Biochemist: The target is cell division protein kinase 5 from Rhabditida.

Target sequence: MVSTPDVLFGAKLYNTSIDMWSAGCIFAEISNAGRPLFPGADVDDQLKRIFKMLGTPTDATWPGLSQLPEFKPMPLYHPSLTIGQVVPNLPARGRDLLQRLLICNPSRRIDAEVALRHDYFSDITDC

Starting minibinder: RVDDIQRRMEEFVEESKKSSSPELKKLLDKFYKEFSELIRRPQKNIEESASDDDDDDKEARKNERQLEDFIEFLLLLLKAWFKLVN

Backbone model:
Amino acid sequence: MVSTPDVLFGAKLYNTSIDMWSAGCIFAEISNAGRPLFPGADVDDQLKRIFKMLGTPTDATWPGLSQLPEFKPMPLYHPSLTIGQVVPNLPARGRDLLQRLLICNPSRRIDAEVALRHDYFSDITDC
Amino acid sequence: RVDDIQRRMEEFVEESKKSSSPELKKLLDKFYKEFSELIRRPQKNIEESASDDDDDDKEARKNERQLEDFIEFLLLLLKAWFKLVN
Repeated sequence: MVSTPDVLFGAKLYNTSIDMWSAGCIFAEISNAGRPLFPGADVDDQLKRIFKMLGTPTDATWPGLSQLPEFKPMPLYHPSLTIGQVVPNLPARGRDLLQRLLICNPSRRIDAEVALRHDYFSDITDC
Repeated sequence: RVDDIQRRMEEFVEESKKSSSPELKKLLDKFYKEFSELIRRPQKNIEESASDDDDDDKEARKNERQLEDFIEFLLLLLKAWFKLVN
């Protein structure tokens, strides 16, 4: 299980957004035949893998990022892969949900109440 | 309520394994374990936050509702994935 970027940068505050990120990582992994999305040996490796896929966050996209206790400057990665390339078996609705789970800024990340109502699950309820 | 949802997830996994290949059974076991571990962290926080303060009672009910929503979300993820591969 991959730690959130905010935890990796030393954020001390626990909230449910951490759990939603982890769910996104597992969701991607199960959609990719069990292969982890962000394998990494240490904090630097994990952050690089996360930012290479999602793009490096900035204070413009994540206010307060540079104030985190363990923040360090990272290269400005442009996303090298789309979600569709990493999880090609996910339909568009599933890819949208995954993108919303893997938002680096925890304040912008989808919460469980909203995620339950996502259109990806529209086919699960029996009529 | 939390226990009920977790039981429903376990039942879904066990029922799904009956019609699954050995490789799919391994994935079901793996992801049930991962989701169960993921649930423990917020459960521990709710239990550790429980106190005799009246304001904490409102917060505990809000946190419990959030945990219930989270577990339902995980169950839906598992169901949607199983439908997709099956």

Structural biologist: All structures and binding effects here are predictions, so experiments might show something different.

Biochemist: The first round changes the binder by Lys79→Val. Which binds more strongly, the variant or our starting template?

Structural biologist: Neither; they are predicted to be equivalent. Both side chains, on the binder's third helix, rest against target Ile124. That contact apparently needs neither lysine's length nor its charge. The template keeps Lys79.

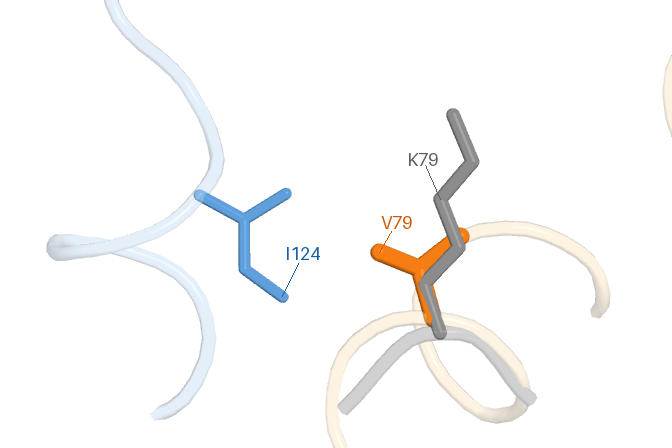
Lys79→Val beside target Ile124, with the old side chain gray, the new one orange and target residues blue. These views use one predicted model apiece and draw its polar contacts as dashes; the text follows the consensus of the predictions, so the two can differ.

Biochemist: Is Pro42→Arg, in the second helix, an upgrade or a downgrade?

Structural biologist: A predicted upgrade, and it becomes the template. Proline touches target Asp19. Arginine keeps that contact, adds a salt bridge to it, and reaches target Tyr14 and Thr16. Binder Arg41 also gains a hydrogen bond to target Ser22. A polar side chain plausibly suits this patch, and removing proline may ease the helix.

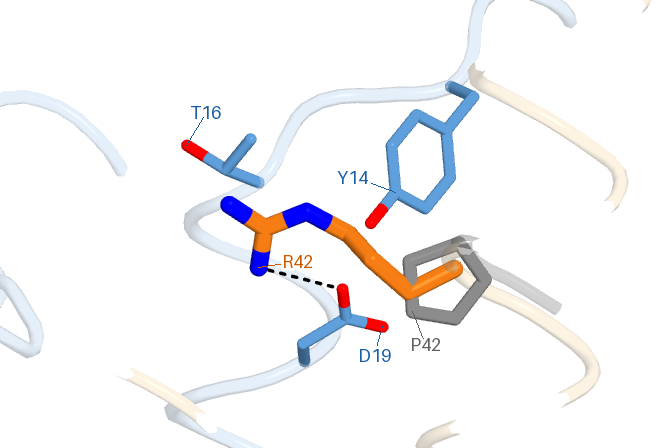
Pro42→Arg with target Tyr14, Thr16 and Asp19.

Biochemist: Does Lys79→Thr help or hurt?

Structural biologist: Neither, by prediction, so lysine stays. Threonine lies against target Ile124 as lysine and valine do, suggesting that a little side-chain carbon is enough there.

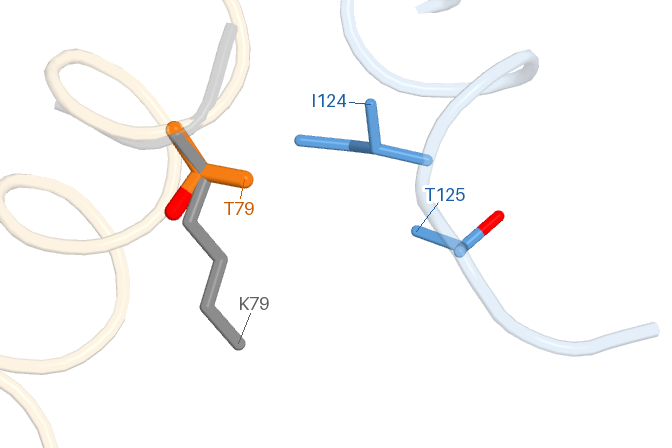
Lys79→Thr with target Ile124 and Thr125.

Biochemist: Is Arg42→Ser likely to harm binding?

Structural biologist: No, it is expected to be neutral. Serine gives up the salt bridge but forms hydrogen bonds with target Tyr14 and Asp19, while binder Ile46 picks up a contact with that tyrosine. So the earlier gain probably reflects polar contact or the removal of proline, with positive charge optional. Arg42 stays.

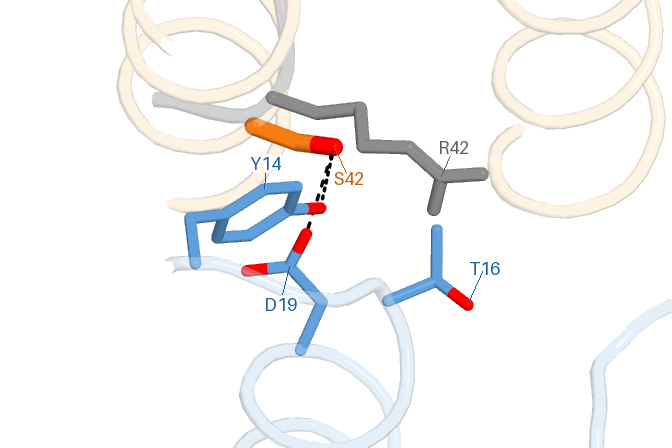
Arg42→Ser with target Tyr14, Thr16 and Asp19.

Biochemist: Does Leu76→Tyr, in the third helix, weaken the interaction?

Structural biologist: No, the modelled interaction is essentially unaffected. Tyrosine meets the same hydrophobic target residues as leucine: Leu116, Phe121 and Ile124. There seems to be room for a ring and its hydroxyl, but no reward for them. The template keeps Leu76.

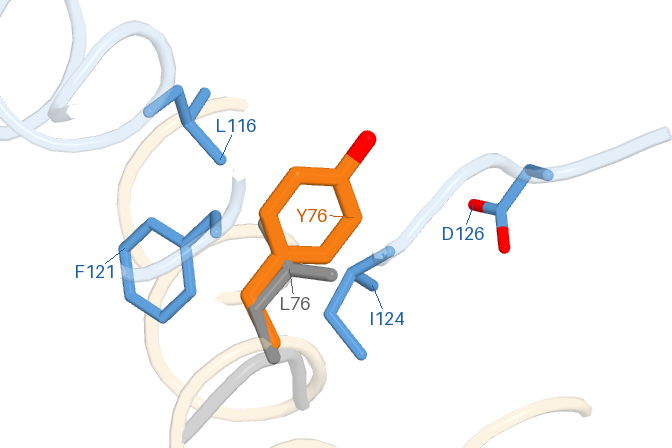
Leu76→Tyr with target Leu116, Phe121, Ile124 and Asp126.

Biochemist: How does Glu72→Leu, on the same helix, rank against the template?

Structural biologist: The variant is predicted to bind more strongly and becomes the new template. Glutamate only grazes target Leu116, whereas leucine settles against it and target Cys127. Binder Ala80 also gains contact with target Ile124. The benefit could come from better nonpolar packing, from removing a negative charge near the target's acidic tail, or both.

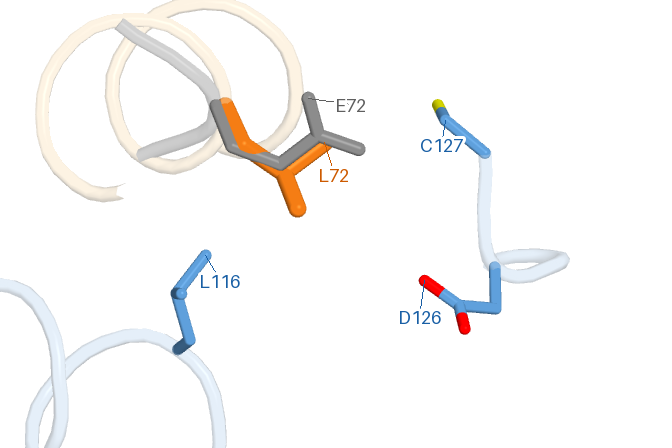
Glu72→Leu with target Leu116, Asp126 and Cys127.

Biochemist: Is Glu34→Asp, in the second helix, an upgrade or a downgrade?

Structural biologist: A sideways move in the predictions. The shorter acid still touches target Ile26 and still places a negative charge near target Glu29, so the chemistry hardly changes. Glu34 stays.

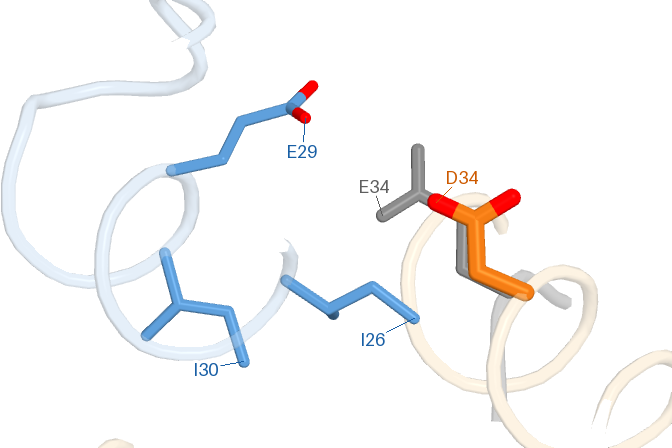
Glu34→Asp with target Ile26, Glu29 and Ile30.

Biochemist: Does Leu77→Tyr, in the third helix, help or hurt?

Structural biologist: It hurts predicted binding badly and is dropped. Leucine nestles against target Phe27 and Phe121. The tyrosine variant cannot be placed reliably on the target, so its contacts are unknown. My inference is that a bulky ring with a polar tip fits poorly against those aromatic residues.

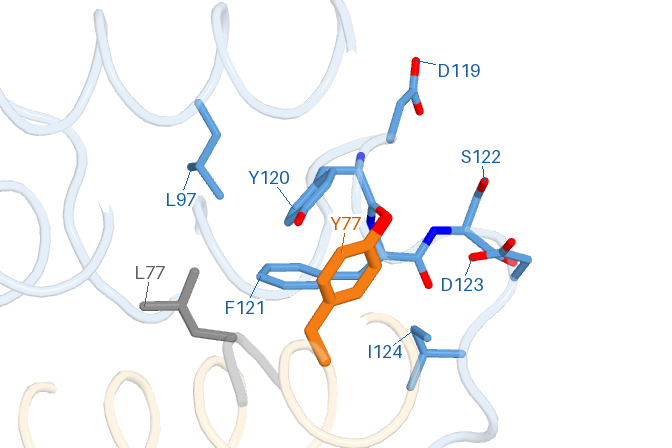
Leu77→Tyr, with the variant laid onto the earlier design's pose, near target Leu97, Tyr120, Phe121 and Ile124.

Biochemist: Is Leu75→Lys likely to be harmful?

Structural biologist: No, the prediction is neutral. This third-helix position trades a contact with target Cys127 for a salt bridge with target Asp126. The target's tail seems to accept either kind of partner, and the template keeps Leu75.

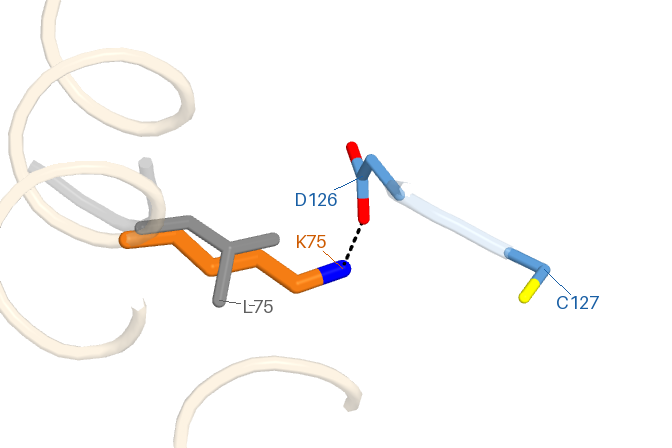
Leu75→Lys with target Asp126 and Cys127.

Biochemist: Does Leu77→Ser weaken the interaction?

Structural biologist: Yes, the computed interaction is far weaker. Serine touches target Tyr120 but loses leucine's contacts with target Phe27 and Phe121. Binder Lys83 also loses its hydrogen bond and salt bridge to target Asp123. With both a small polar residue and a large aromatic one faring badly, this site appears to need a hydrophobic side chain of about leucine's size. Leu77 stays.

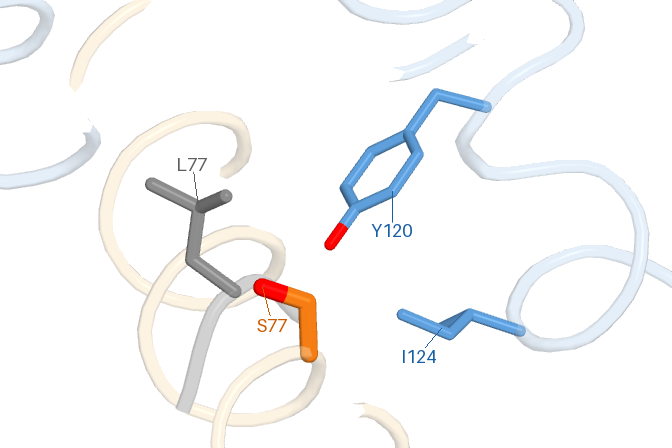
Leu77→Ser, with the old binder laid onto the new pose, near target Tyr120 and Ile124.

Biochemist: Which binds more strongly, the Arg41→Asn variant or the template?

Structural biologist: They look equivalent in the predictions. Arginine, on the second helix, forms a salt bridge with target Asp19 and a hydrogen bond with target Ser22, while asparagine makes no lasting contact. The contacts don't explain why that costs so little, though binder Arg42 may be partner enough for the aspartate. Arg41 is retained.

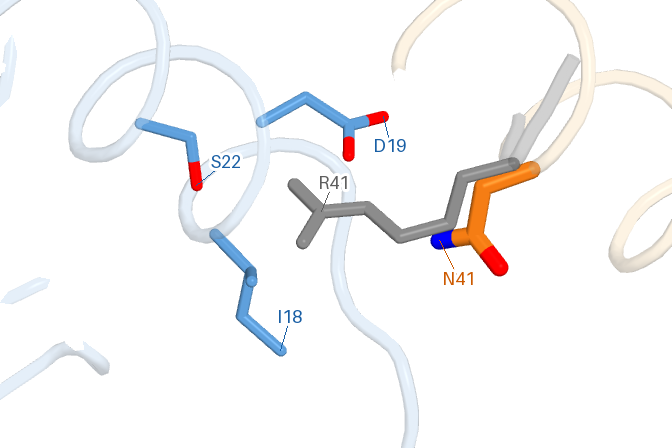
Arg41→Asn with target Ile18, Asp19 and Ser22.

Biochemist: Is Leu72→Arg an upgrade or a downgrade?

Structural biologist: Neither, as modelled, so Leu72 stays. Arginine loses the contact with target Cys127 and only brushes target Leu116, much as glutamate does. Since it still matches leucine, the earlier improvement may owe more to removing the negative charge than to adding hydrophobic contact.

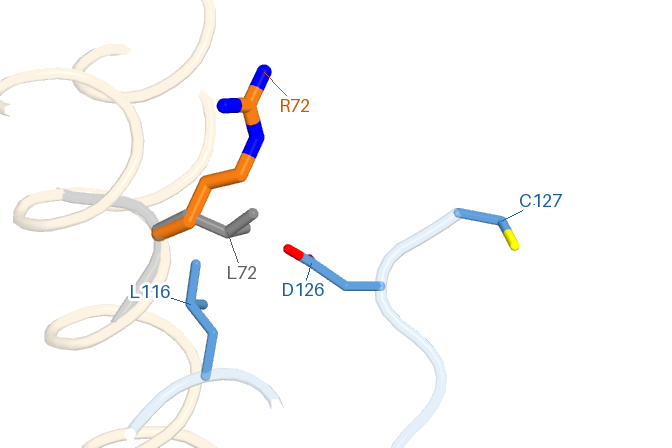
Leu72→Arg with target Leu116, Asp126 and Cys127.

Biochemist: Does Leu38→Phe, in the second helix, help or hurt?

Structural biologist: It is predicted to hurt, and leucine stays. Leucine fits against target Ser22, Ala23 and Ile26. Phenylalanine lies against target Asp19 and Ser22 instead, and binder Arg41 loses its bonds to both. Those bonds seem dispensable given Arg41→Asn, so the likelier problem is that the ring cannot take leucine's place on the target helix.

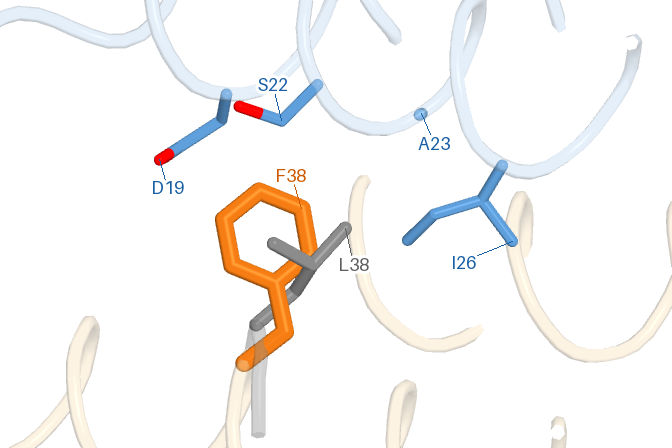
Leu38→Phe with target Asp19, Ser22, Ala23 and Ile26.

Biochemist: Is Phe73→Tyr, in the third helix, likely to harm binding?

Structural biologist: Yes, the expected harm is large. Phenylalanine sits among target Met20, Leu97, Leu101, Ala115, Leu116 and Phe121, a thoroughly nonpolar pocket. No trustworthy arrangement emerges for the variant, but the added hydroxyl would plausibly be crowded or buried without a hydrogen-bond partner. The template keeps Phe73.

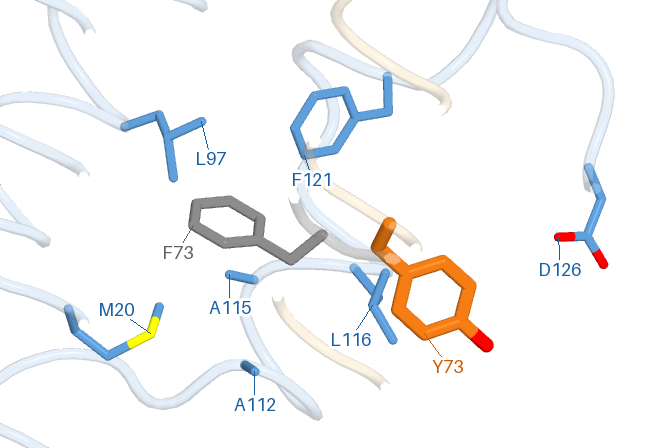
Phe73→Tyr, with the variant laid onto the earlier design's pose, near target Met20, Leu97, Ala115, Leu116 and Phe121.

Biochemist: Does Glu34→Lys weaken the interaction?

Structural biologist: No, predicted binding is about the same. Lysine keeps the contact with target Ile26 and replaces the like-charge pairing with target Glu29 by a salt bridge. Elsewhere, binder Ala80 loses target Ile124, and binder Lys83 loses its hydrogen bond to the backbone of target Asp123. Those losses may offset the gain, or the bridge may be worth little in water. Glu34 stays.

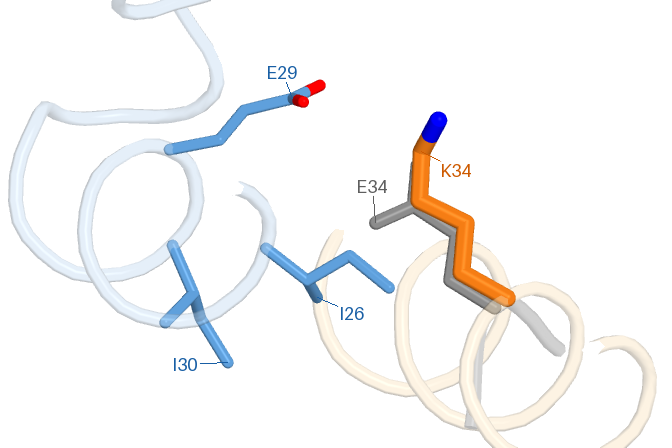
Glu34→Lys with target Ile26, Glu29 and Ile30.

Biochemist: How does Gln66→Glu rank against the template?

Structural biologist: They are computed to be about equal. Either residue, on the third helix, only skims target Thr16, probably too loosely for the added charge to matter. The template is unchanged.

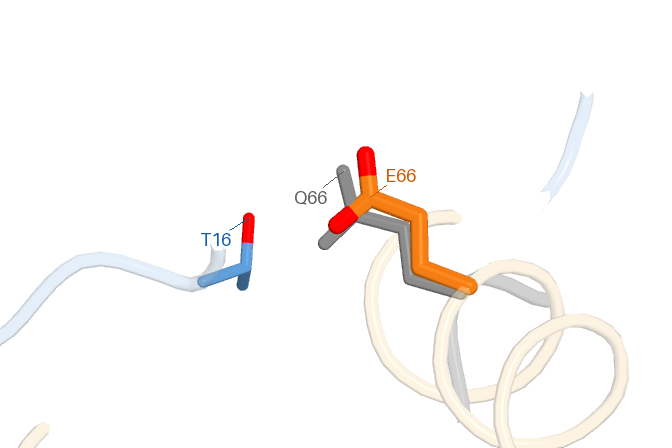
Gln66→Glu with target Thr16.

Biochemist: Is Phe31→Met, in the second helix, an upgrade or a downgrade?

Structural biologist: A predicted upgrade, and it is carried forward. Phenylalanine contacts target Ile26 and Ile30; methionine keeps Ile30 and exchanges Ile26 for target Phe27. Binder Leu27 now meets target Ile30 and Ala33, and binder Lys79 forms a hydrogen bond with the backbone of target Thr125, although some other contacts go, including binder Leu84 with target Pro91. A flexible hydrophobic chain may let the helix settle better than a rigid ring does.

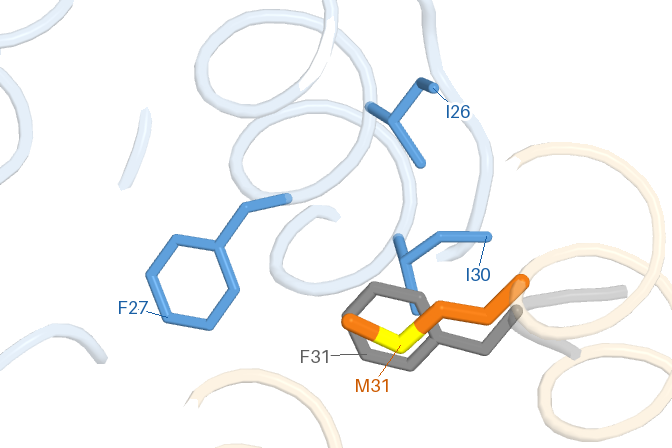
Phe31→Met with target Ile26, Phe27 and Ile30.

Biochemist: With Met31 in the template, does Phe73→Tyr help or hurt?

Structural biologist: It again hurts predicted binding severely and is discarded. Phenylalanine here is surrounded by target Met20, Leu101, Ala115, Leu116 and Phe121, and the tyrosine variant again has no dependable placement. The pocket's apparent intolerance of a hydroxyl persists despite the change on the neighbouring helix.

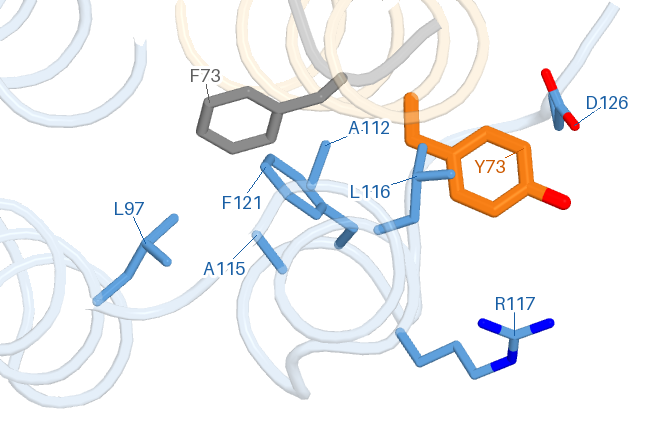
Phe73→Tyr, with the variant laid onto the earlier design's pose, near target Leu97, Ala115, Leu116 and Phe121.

Biochemist: Which design is best overall?

Structural biologist: The one carrying Pro42→Arg, Glu72→Leu and Phe31→Met. It is predicted to bind far better than the starting design, and its interface is modelled with confidence.

Final sequence: RVDDIQRRMEEFVEESKKSSSPELKKLLDKMYKEFSELIRRRQKNIEESASDDDDDDKEARKNERQLEDFILFLLLLLKAWFKLVN

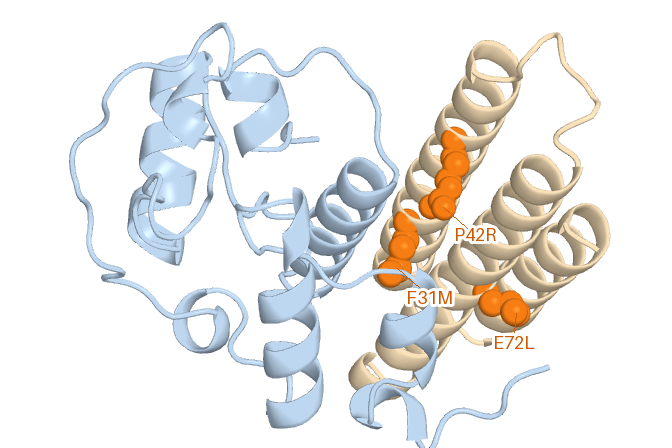
The whole final complex, with the target pale blue, the binder pale orange and the side chains that differ from the start as orange spheres.

Biochemist: So what does this target want from a binder?

Structural biologist: The predictions favor a closely fitted hydrophobic core, presented by the binder's second and third helices. On the third, Phe73 fills the pocket around target Met20, Leu101 and Leu116, and Leu77 meets target Phe27 and Phe121. On the second, Leu38 lies against target Ala23 and Ile26, and flexible Met31 is preferred to phenylalanine beside target Phe27 and Ile30.

Around that core, they allow more choice. Binder position 42 does well with a polar partner for target Asp19, either arginine or serine, in place of proline. Position 72 does well with leucine or arginine in place of glutamate. Binder positions 34, 41, 66, 75, 76 and 79 tolerate the changes tried, and new salt bridges from 34 or 75 bring no clear predicted gain.

What the predictions disfavor most is tyrosine at binder position 73 and either tyrosine or serine at 77, followed by phenylalanine at 38. At those sites they favor keeping both the nonpolar character and the size of the original side chain.